Scientist: The target is a Sel1 repeat family protein from an Alphaproteobacteria bacterium, possibly just one domain of it. The binder is an antibody Fv.

Target sequence: MADMSNGTADLQAQAEAGDAEAQFRYAQALQYGLGIPMDDDLSMQWYKASAKQGFERARFSLGEICKEGRIIPQDLMQAYVWYRTVADGGGELAAAGQEGCEEVLPYLTPEQVSQAKENATILQGRTT

Starting Fv: VH: EVQLVESGGGLVQPGGSLRLSCAASGFTSVKKDYHWVRQAPGKGLEWVAEFADGNEFKYYADSVKGRFTISADTSKNTAYLQMNSLRAEDTAVYYCARVERDGRNVDSGGGFDYWGQGTLVTVSS VL: DIQMTQSPSSLSASVGDRVTITCRASQSISTFLAWYQQKPGKAPKLLIYSASSLQSGVPSRFSGSRSGTDFTLTISSLQPEDFATYYCQQYWVLPYTFGQGTKVEIK

In silico complex, binder last:
């Protein structure tokens, strides 16, 4: 008989094995307390791991988290960086990423925008 | 034509088992994620399970964890739901669903744009 | 689990009326909300995804909007074929959850 998934425990093992989607889902479980106690710090670590692998929803989540400033202090420049990676990624959330960029843009200096765009390019890889 | 067809429903006693199938045809996406959604007679919709093709991860609603197993044979374009230890509250129409928004590769747990016709499972003594 | 609370549970309306249905999420789901239409004996049909994006082939009288965790489906001019039950679904956080449904009836 095939084993039944234990949900959160399976997610942790899969996230530790390096799967980007599992890292994103485990980060969500930690953020929302889904079958495990909430842990904002650990949630952020797993969101970042997933986003570094290019997982679109993780990158978008980090943009939202940086913009809102609830579980970390607000950081609009970093929000722009994550939104930029989503906007330029060509995935389903590209339009939402662009809207996020546009929402935070008025609060950034031109120098900050230039640096954030450069940081987004580094996250997407050096050249393609 | 893009199509999902469920089969395997029927009448079963409590504690029994059934295996549902979802045959997919006409899909061109590389990823072949499958979802099961059920609806008890006269009631609303309940998401049941997901098979995520890329990493072969399986996700379940709490109400079915430990009793149901989702699987897929991607070479046959067919997903399965093995239902064990069935209970009266599992009585429902079971739908197979997929997300193939704009025809391609959407990693999404919802916005199901393709549904089968459903197959009825009745758990009754 | 994130609860999705729809209101009203049912409503009666005349052809040509503007109809609004709301869905409230118990926690943030960003824009990851879909609206479905279901007629008796049929599978659900996707109307709106990502809170406000109209699915291909769906008439433009359907629209979706978001304000925080409150989501609205609007039918700008109700047609006879729009009598159905409508469901919202969040697909941001596992397990994905549906609202309990809103039945739209002719009066």
């Amino acid at each position: 008989m095939a084993d039944m998934s234990n949900g959160t425990a399976d997610l942790q093992a899969q996230a530790e094995a390096g799967d980007a989607e599992a890292q994103f889902r485990y980060a969500q479980a930690l953020q929302y307390g889904l079958g495990i106690p909430m842990d904002d710090d650990l949630s952020m670590q797993w969101y970042k791991a997933s986003a570094k692998q290019g997982f679109e929803r993780a990158r978008f989540s980090l943009g939202e988290i940086c913009k809102e400033g609830r579980i970390i202090p607000q950081d609009l420049m970093q929000a722009y960086v994550w939104y930029r990676t989503v906007a330029d990624g060509g995935g389903e959330l590209a339009a939402a990423g662009q809207e996020g960029c546009e929402e935070v843009l008025p609060y950034l200096t031109p120098e900050q925008v230039s640096q954030a765009k450069e940081n987004a390019t580094i996250l997407q890889g050096r050249t393609t | 034509e893009v199509q999902l067809v469920e089969s395997g429903g029927g009448l079963v006693q409590p504690g029994g088992s059934l295996r549902l199938s979802c045959a997919a045809s006409g899909f061109t996406s590389v990823k072949k994620d499958y979802h099961w959604v059920r609806q008890a007679p006269g009631k609303g919709l309940e998401w049941v399970a997901e098979f995520a093709d890329g990493n072969e991860f399986k996700y379940y609603a709490d109400s079915v964890k430990g009793r149901f197993t989702i699987s897929a044979d991607t070479s046959k374009n067919t997903a399965y739901l093995q239902m064990n230890s069935l209970r009266a509250e599992d009585t429902a129409v079971y739908y197979c669903a997929r997300v193939e928004r704009d025809g391609r590769n959407v990693d999404s747990g919802g916005g199901f744009d393709y549904w089968g016709q459903g197959t009825l499972v009745t758990v009754s003594s | 689990d994130i609860q999705m609370t729809q209101s009203p549970s049912s409503l009666s309306a005349s052809v040509g009326d503007r109809v609004t249905i709301t869905c409230r999420a118990s926690q943030s789901i960003s824009t990851f909300l879909a609206w479905y239409q279901q007629k008796p004996g049929k599978a659900p049909k996707l109307l709106i995804y990502s809170a406000s994006s109209l699915q291909s082939g769906v008439p433009s009288r359907f629209s979706g909007s978001r304000s925080g965790t409150d989501f609205t489906l609007t039918i700008s001019s109700l047609q006879p074929e729009d009598f159905a039950t409508y469901y919202c679904q969040q697909y941001w956080v596992l397990p994905y959850t549906f609202g309990q449904g809103t039945k739209v009836e002719i009066k």

What is the site like?

Colleague: It is mostly helical, mixing charged residues (Glu21, Arg25, Arg57, Glu64, Glu92) with aromatic and aliphatic ones (Phe24, Tyr32, Phe60, Leu93). Target residues have no prefix, while H: and L: mark the antibody's heavy and light chains, each numbered sequentially. All structures and effects on binding are computed, so take them as plausible guesses rather than measurements. Each trial starts from the best design so far, the reference.

Scientist: How does H:p.Phe57Tyr/L:p.Ser30Tyr fare?

Colleague: The calculation disfavors it. The pose shifts, and H:Tyr57 in CDR-H2 rests against Leu11 and Arg25 instead of Gln14, Asp19 and Ala22. L:Tyr30 in CDR-L1 reaches Glu64 and Glu68, but H:Asn55 loses its hydrogen bond to Asp19.

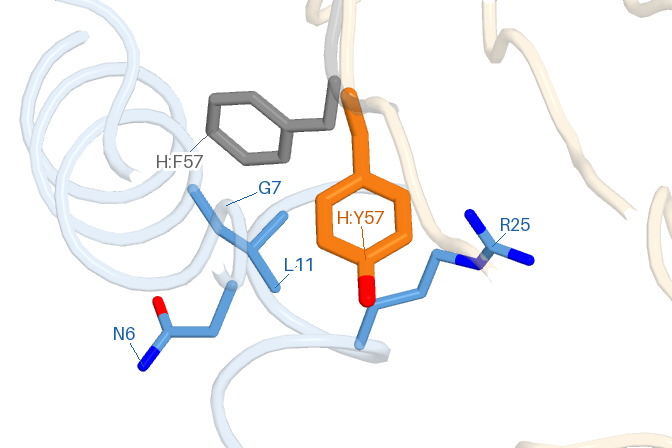
H:p.Phe57Tyr near Leu11 and Arg25, with the old binder laid onto the new pose, the old side chain gray, the new orange and target residues blue. These views use one predicted model apiece and draw its polar contacts as dashes; only those that persist from model to model count as bonds in the text.

Scientist: And L:p.Ser30Tyr/L:p.Phe32Trp?

Colleague: Strongly disfavored. In the reference, L:Phe32 lies against Arg57, Phe60 and Leu93, while L:Ser30 grazes Phe60 and Glu64. The variant cannot be placed reliably, so crowding in CDR-L1 is only a guess.

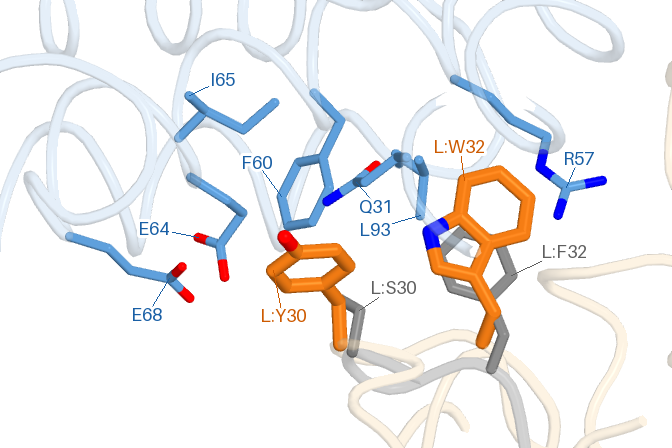
L:p.Ser30Tyr/L:p.Phe32Trp with Arg57, Phe60, Glu64 and Leu93.

Scientist: What about H:p.Asp33Tyr/L:p.Tyr91Asp?

Colleague: This pair is favored and becomes the reference. In CDR-H1, H:Asp33 has no steady partner, whereas tyrosine leans on Glu21 and hydrogen-bonds to it. In CDR-L3, L:Asp91 keeps the backbone hydrogen bond to Arg57 and adds a salt bridge. Either gain could offset the loss of H:Asn55's contacts with Asp19 as the pose shifts.

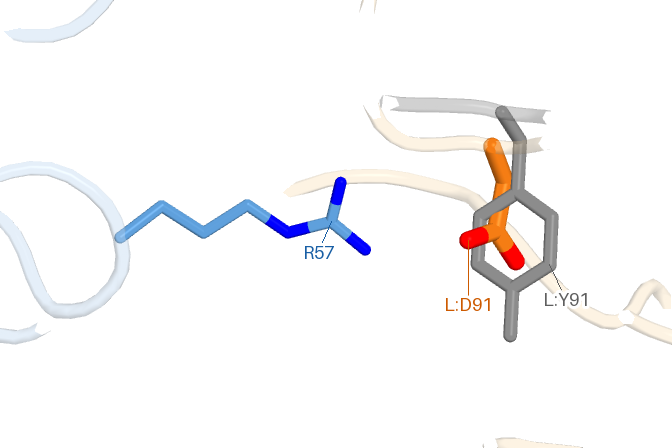
L:p.Tyr91Asp beside Arg57.

Scientist: What does H:p.Glu50Thr/L:p.Phe32Asp do?

Colleague: The calculation strongly disfavors it and finds no dependable pose. Removing the CDR-H2 acid near Glu21 should ease repulsion, but the other swap puts a charge where a ring meets Phe60 and Leu93, which may cost more.

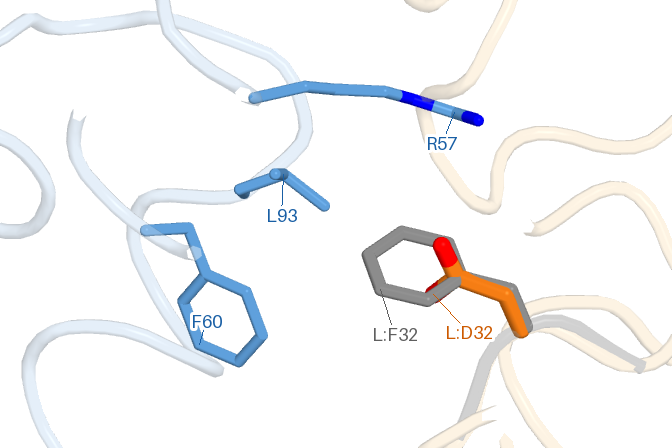
L:p.Phe32Asp laid onto the earlier pose, with Arg57, Phe60 and Leu93.

Scientist: And H:p.Glu56Lys/H:p.Ser108Gln?

Colleague: It is heavily disfavored. In CDR-H3, H:Ser108's hydrogen bond to Arg25 gives way to glutamine resting on Arg57. H:Glu56 only brushes Gln14, and lysine finds no steady partner. H:Tyr59 also leaves Leu11, so the losses apparently dominate.

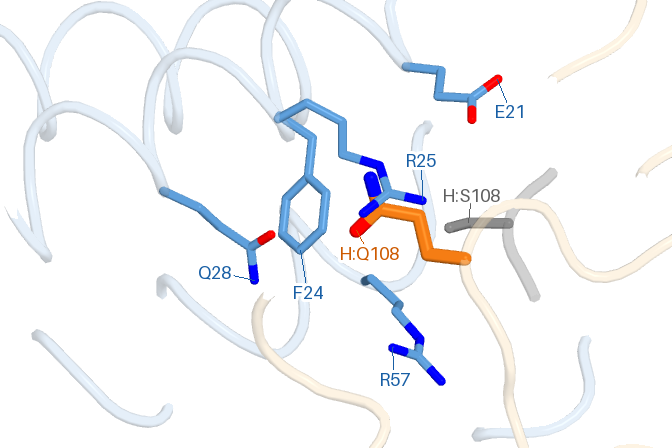
H:p.Ser108Gln near Arg25 and Arg57, with the old binder laid onto the new pose.

Scientist: How does L:p.Ser30Tyr/L:p.Phe32Trp do on the current reference?

Colleague: It is strongly disfavored here too, again without a reliable pose. The swaps adopted since do not seem to make room for two larger rings near Phe60.

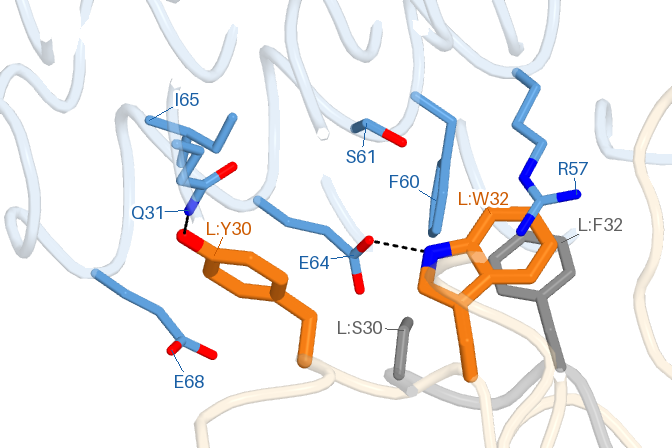
L:p.Ser30Tyr/L:p.Phe32Trp with Arg57, Phe60, Ser61 and Glu64.

Scientist: What about H:p.Gly110Met/L:p.Leu94Phe?

Colleague: The calculation disfavors it by a wide margin. H:Met110 reaches Glu92 and Leu93 where glycine has no steady contact, and L:Phe94 sits on Arg25 as leucine does. However, H:Asp102 now lies near Glu92. That repulsion, or lost flexibility in CDR-H3, may outweigh the added packing.

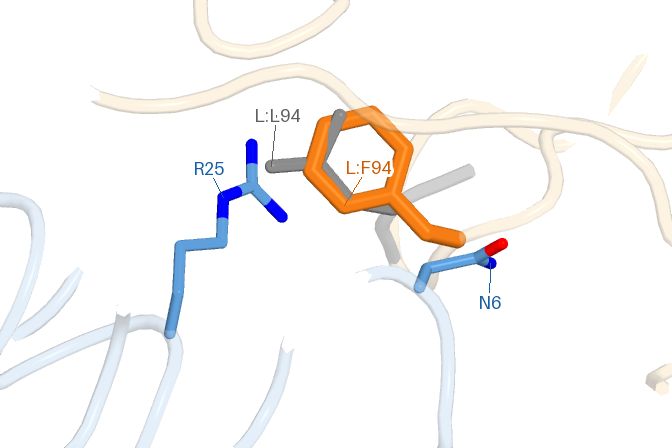
L:p.Leu94Phe with Asn6 and Arg25.

Scientist: And L:p.Ser53Thr/L:p.Trp92Arg?

Colleague: That trial is disfavored. In a shifted pose, L:Arg92 keeps the backbone hydrogen bond to Gln28 and bonds to Ser61, but lacks tryptophan's packing against Phe24 and Arg57 and its hydrogen bond to Tyr32. A positive charge may sit poorly near Arg57. The CDR-L2 position makes no steady contact either way.

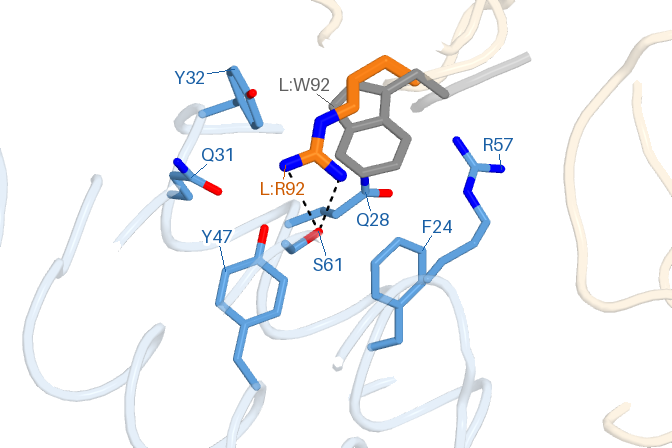
L:p.Trp92Arg among Phe24, Gln28, Tyr32, Arg57 and Ser61.

Scientist: How does H:p.Val30Thr/H:p.Asp107Phe fare?

Colleague: It is strongly favored by the calculation, and both swaps carry forward. In CDR-H3, H:Asp107 touches only Phe55, whereas phenylalanine nestles among Glu21, Phe24, Arg25, Phe55 and Arg57. A ring suits aromatic neighbors and the hydrocarbon stems of long charged side chains. The pose shifts, forming salt bridges from H:Lys31 to Glu21 and H:Glu50 to Arg25, though H:Arg101 loses its bridge to Glu92. Neither H:Val30 nor H:Thr30 makes steady contact, so the ring is the likelier cause, but no trial isolates it.

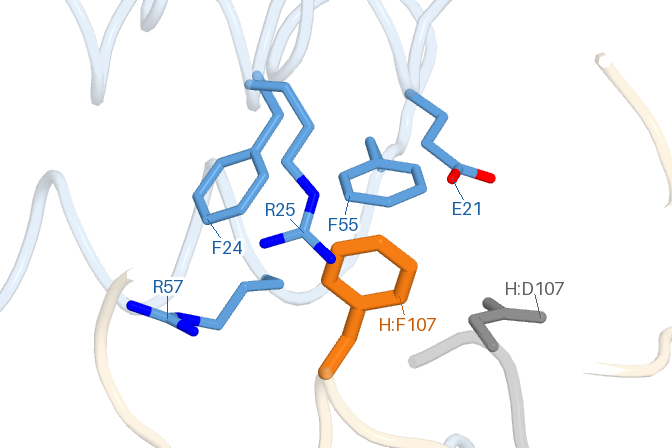
H:p.Asp107Phe among Glu21, Phe24, Arg25, Phe55 and Arg57, with the old binder laid onto the new pose.

Scientist: And H:p.Asn105Ser/L:p.Thr31Ser?

Colleague: The calculation is about indifferent, so the reference stays. H:Asn105's backbone hydrogen bond to Glu92 disappears, as does H:Arg104's packing there, apparently at little cost. Neither L:Thr31 nor L:Ser31 steadily touches the target.

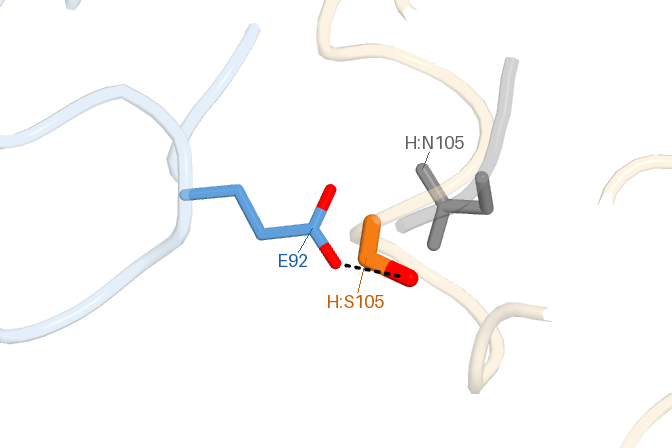
H:p.Asn105Ser and Glu92, with the old binder laid onto the new pose.

Scientist: What does L:p.Ser30Gly/L:p.Tyr96Asn do?

Colleague: It is sharply disfavored, and its pose is uncertain. Glycine removes the hydroxyl of L:Ser30, which now hydrogen-bonds to Glu64, and may loosen CDR-L1. L:Tyr96 only skims Arg25, but its ring might support neighboring loops.

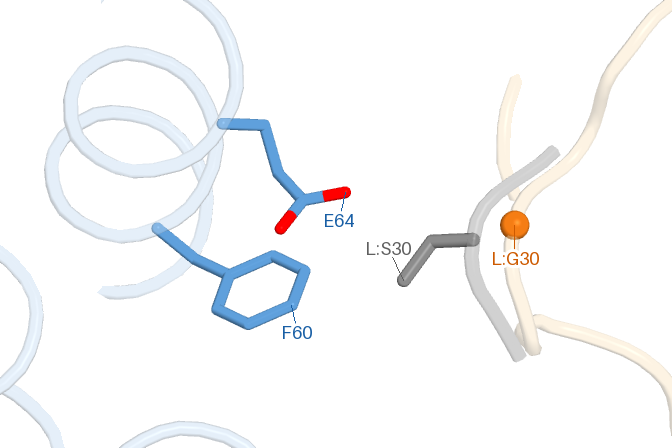
L:p.Ser30Gly with Phe60 and Glu64.

Scientist: What about H:p.Lys32Ser/H:p.Asn105Ser?

Colleague: The calculation favors it, making it the reference. This time H:Ser105 keeps the backbone hydrogen bond to Glu92, while H:Ser32, like the lysine, has no steady partner. Elsewhere, L:Ser28 gains a hydrogen bond to Glu68 and L:Val93 meets Leu34. Contacts at the swapped positions do not explain the gain, which may be indirect.

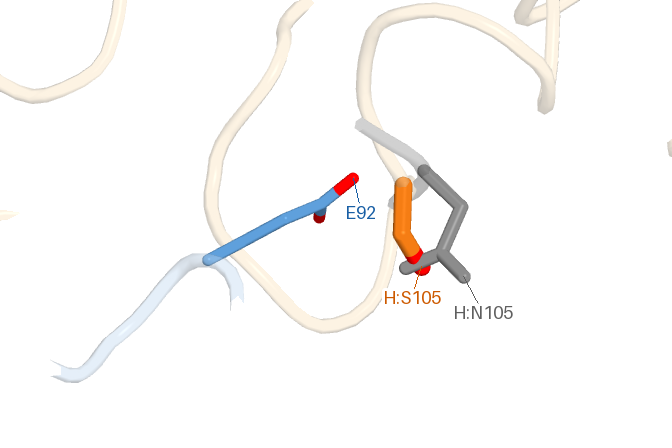
H:p.Asn105Ser beside Glu92.

Scientist: And H:p.Gly103Lys/H:p.Ser108Asp?

Colleague: Strongly disfavored. H:Ser108 now hydrogen-bonds to Glu92 and fits against it and Leu93. Aspartate gives that up and sits near Glu56, probably repelling it. H:Lys103 is no more engaged than glycine, and H:Phe107 loses Phe55.

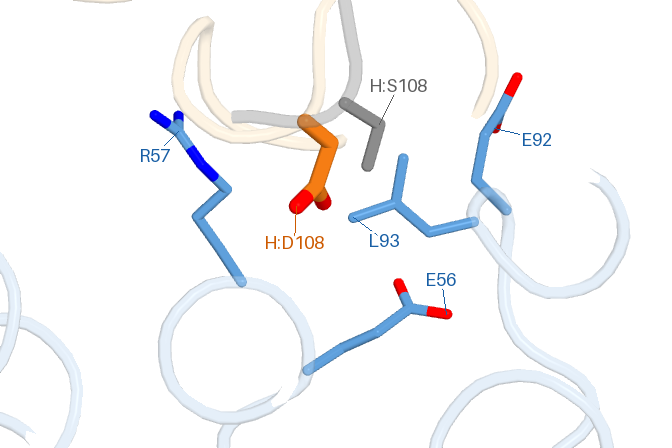
H:p.Ser108Asp with Glu56, Arg57, Glu92 and Leu93.

Scientist: How does H:p.Asn55Leu/L:p.Ser30Asp fare?

Colleague: The calculation heavily disfavors it, with no trustworthy pose. In the reference, H:Asn55 makes a backbone hydrogen bond to Gln14, and L:Ser30 grazes Phe60 and Glu64. Leucine might disturb that bond, or aspartate might repel Glu64.

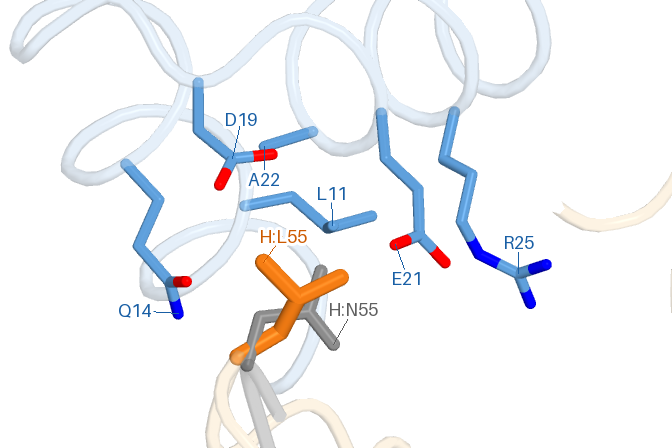
H:p.Asn55Leu with Leu11, Gln14 and Asp19.

Scientist: And H:p.Arg101Phe/L:p.Ser28Gly?

Colleague: Those swaps are disfavored. L:Ser28's hydrogen bond to Glu68 goes, leaving glycine just brushing Tyr32, and H:Phe101 loses even arginine's faint contact with Glu92. The missing bond may matter, although CDR-H2 contacts also rearrange.

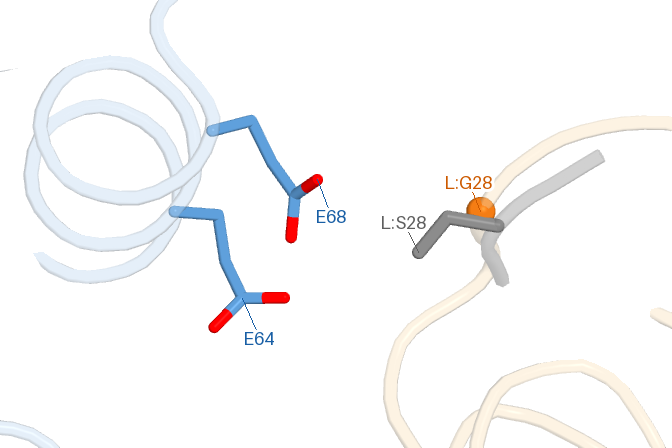
L:p.Ser28Gly with Glu64 and Glu68.

Scientist: What about H:p.Ser105Thr/L:p.Phe32Pro?

Colleague: It is disfavored by a large margin. L:Pro32 still meets Arg57 but not Phe60 or Leu93, and may distort its loop. H:Thr105 loses the backbone hydrogen bond to Glu92, and the shifted pose lacks H:Lys31's salt bridge to Glu21.

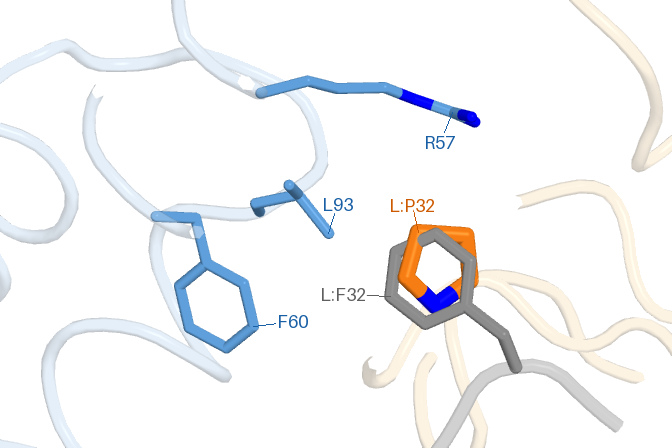
L:p.Phe32Pro with Arg57, Phe60 and Leu93.

Scientist: And H:p.Phe57Thr/L:p.Trp92Glu?

Colleague: The calculation strongly disfavors the pair. L:Glu92 keeps tryptophan's hydrogen bonds and adds a salt bridge to Arg57, but lies against Tyr32 instead of Arg57 and Phe60. H:Thr57 merely grazes Gln14, where phenylalanine covers Leu11 and Arg25, and the pose shifts. Charge pairing apparently cannot make up for two lost aromatic side chains.

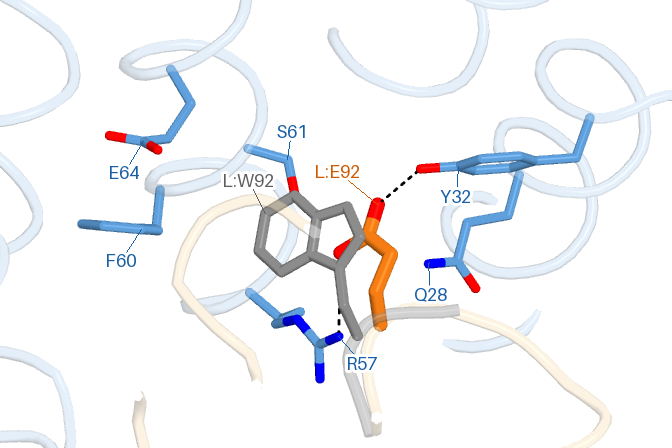
L:p.Trp92Glu among Gln28, Tyr32, Arg57 and Phe60.

Scientist: Which design comes out best overall?

Colleague: The one carrying H:p.Val30Thr/H:p.Lys32Ser/H:p.Asp33Tyr/H:p.Asn105Ser/H:p.Asp107Phe/L:p.Tyr91Asp. It is strongly favored over the start, and its interface is predicted with confidence.

Final Fv: VH: EVQLVESGGGLVQPGGSLRLSCAASGFTSTKSYYHWVRQAPGKGLEWVAEFADGNEFKYYADSVKGRFTISADTSKNTAYLQMNSLRAEDTAVYYCARVERDGRSVFSGGGFDYWGQGTLVTVSS VL: DIQMTQSPSSLSASVGDRVTITCRASQSISTFLAWYQQKPGKAPKLLIYSASSLQSGVPSRFSGSRSGTDFTLTISSLQPEDFATYYCQQDWVLPYTFGQGTKVEIK

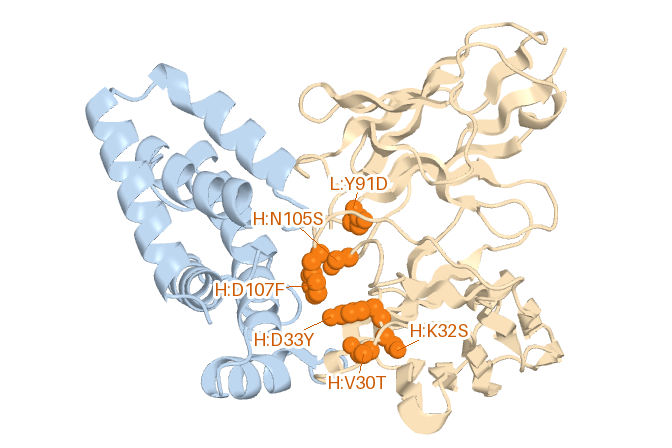
The whole final complex, with the target pale blue, the binder pale orange and side chains that differ from the start as orange spheres.

Scientist: So what does this target want from a binder?

Colleague: The predictions favor an aromatic center: H:Phe107 among Phe24, Phe55, Arg25 and Arg57, L:Phe32 and L:Trp92 against Arg57 and Phe60, and H:Phe57 over Leu11 and Arg25. Around it, they favor partners for the target's charges, with H:Tyr33 and H:Lys31 at Glu21, H:Glu50 at Arg25, and small polar residues near other acids: H:Ser105 and H:Ser108 at Glu92, and L:Ser28 at Glu68.

They disfavor designs that replace L:Phe32, L:Trp92 or H:Phe57, put bulkier or acidic side chains at L:Ser30 or H:Ser108, or turn L:Ser28 or L:Ser30 into glycine. Because every trial pairs two swaps, each preference at a single position remains an inference.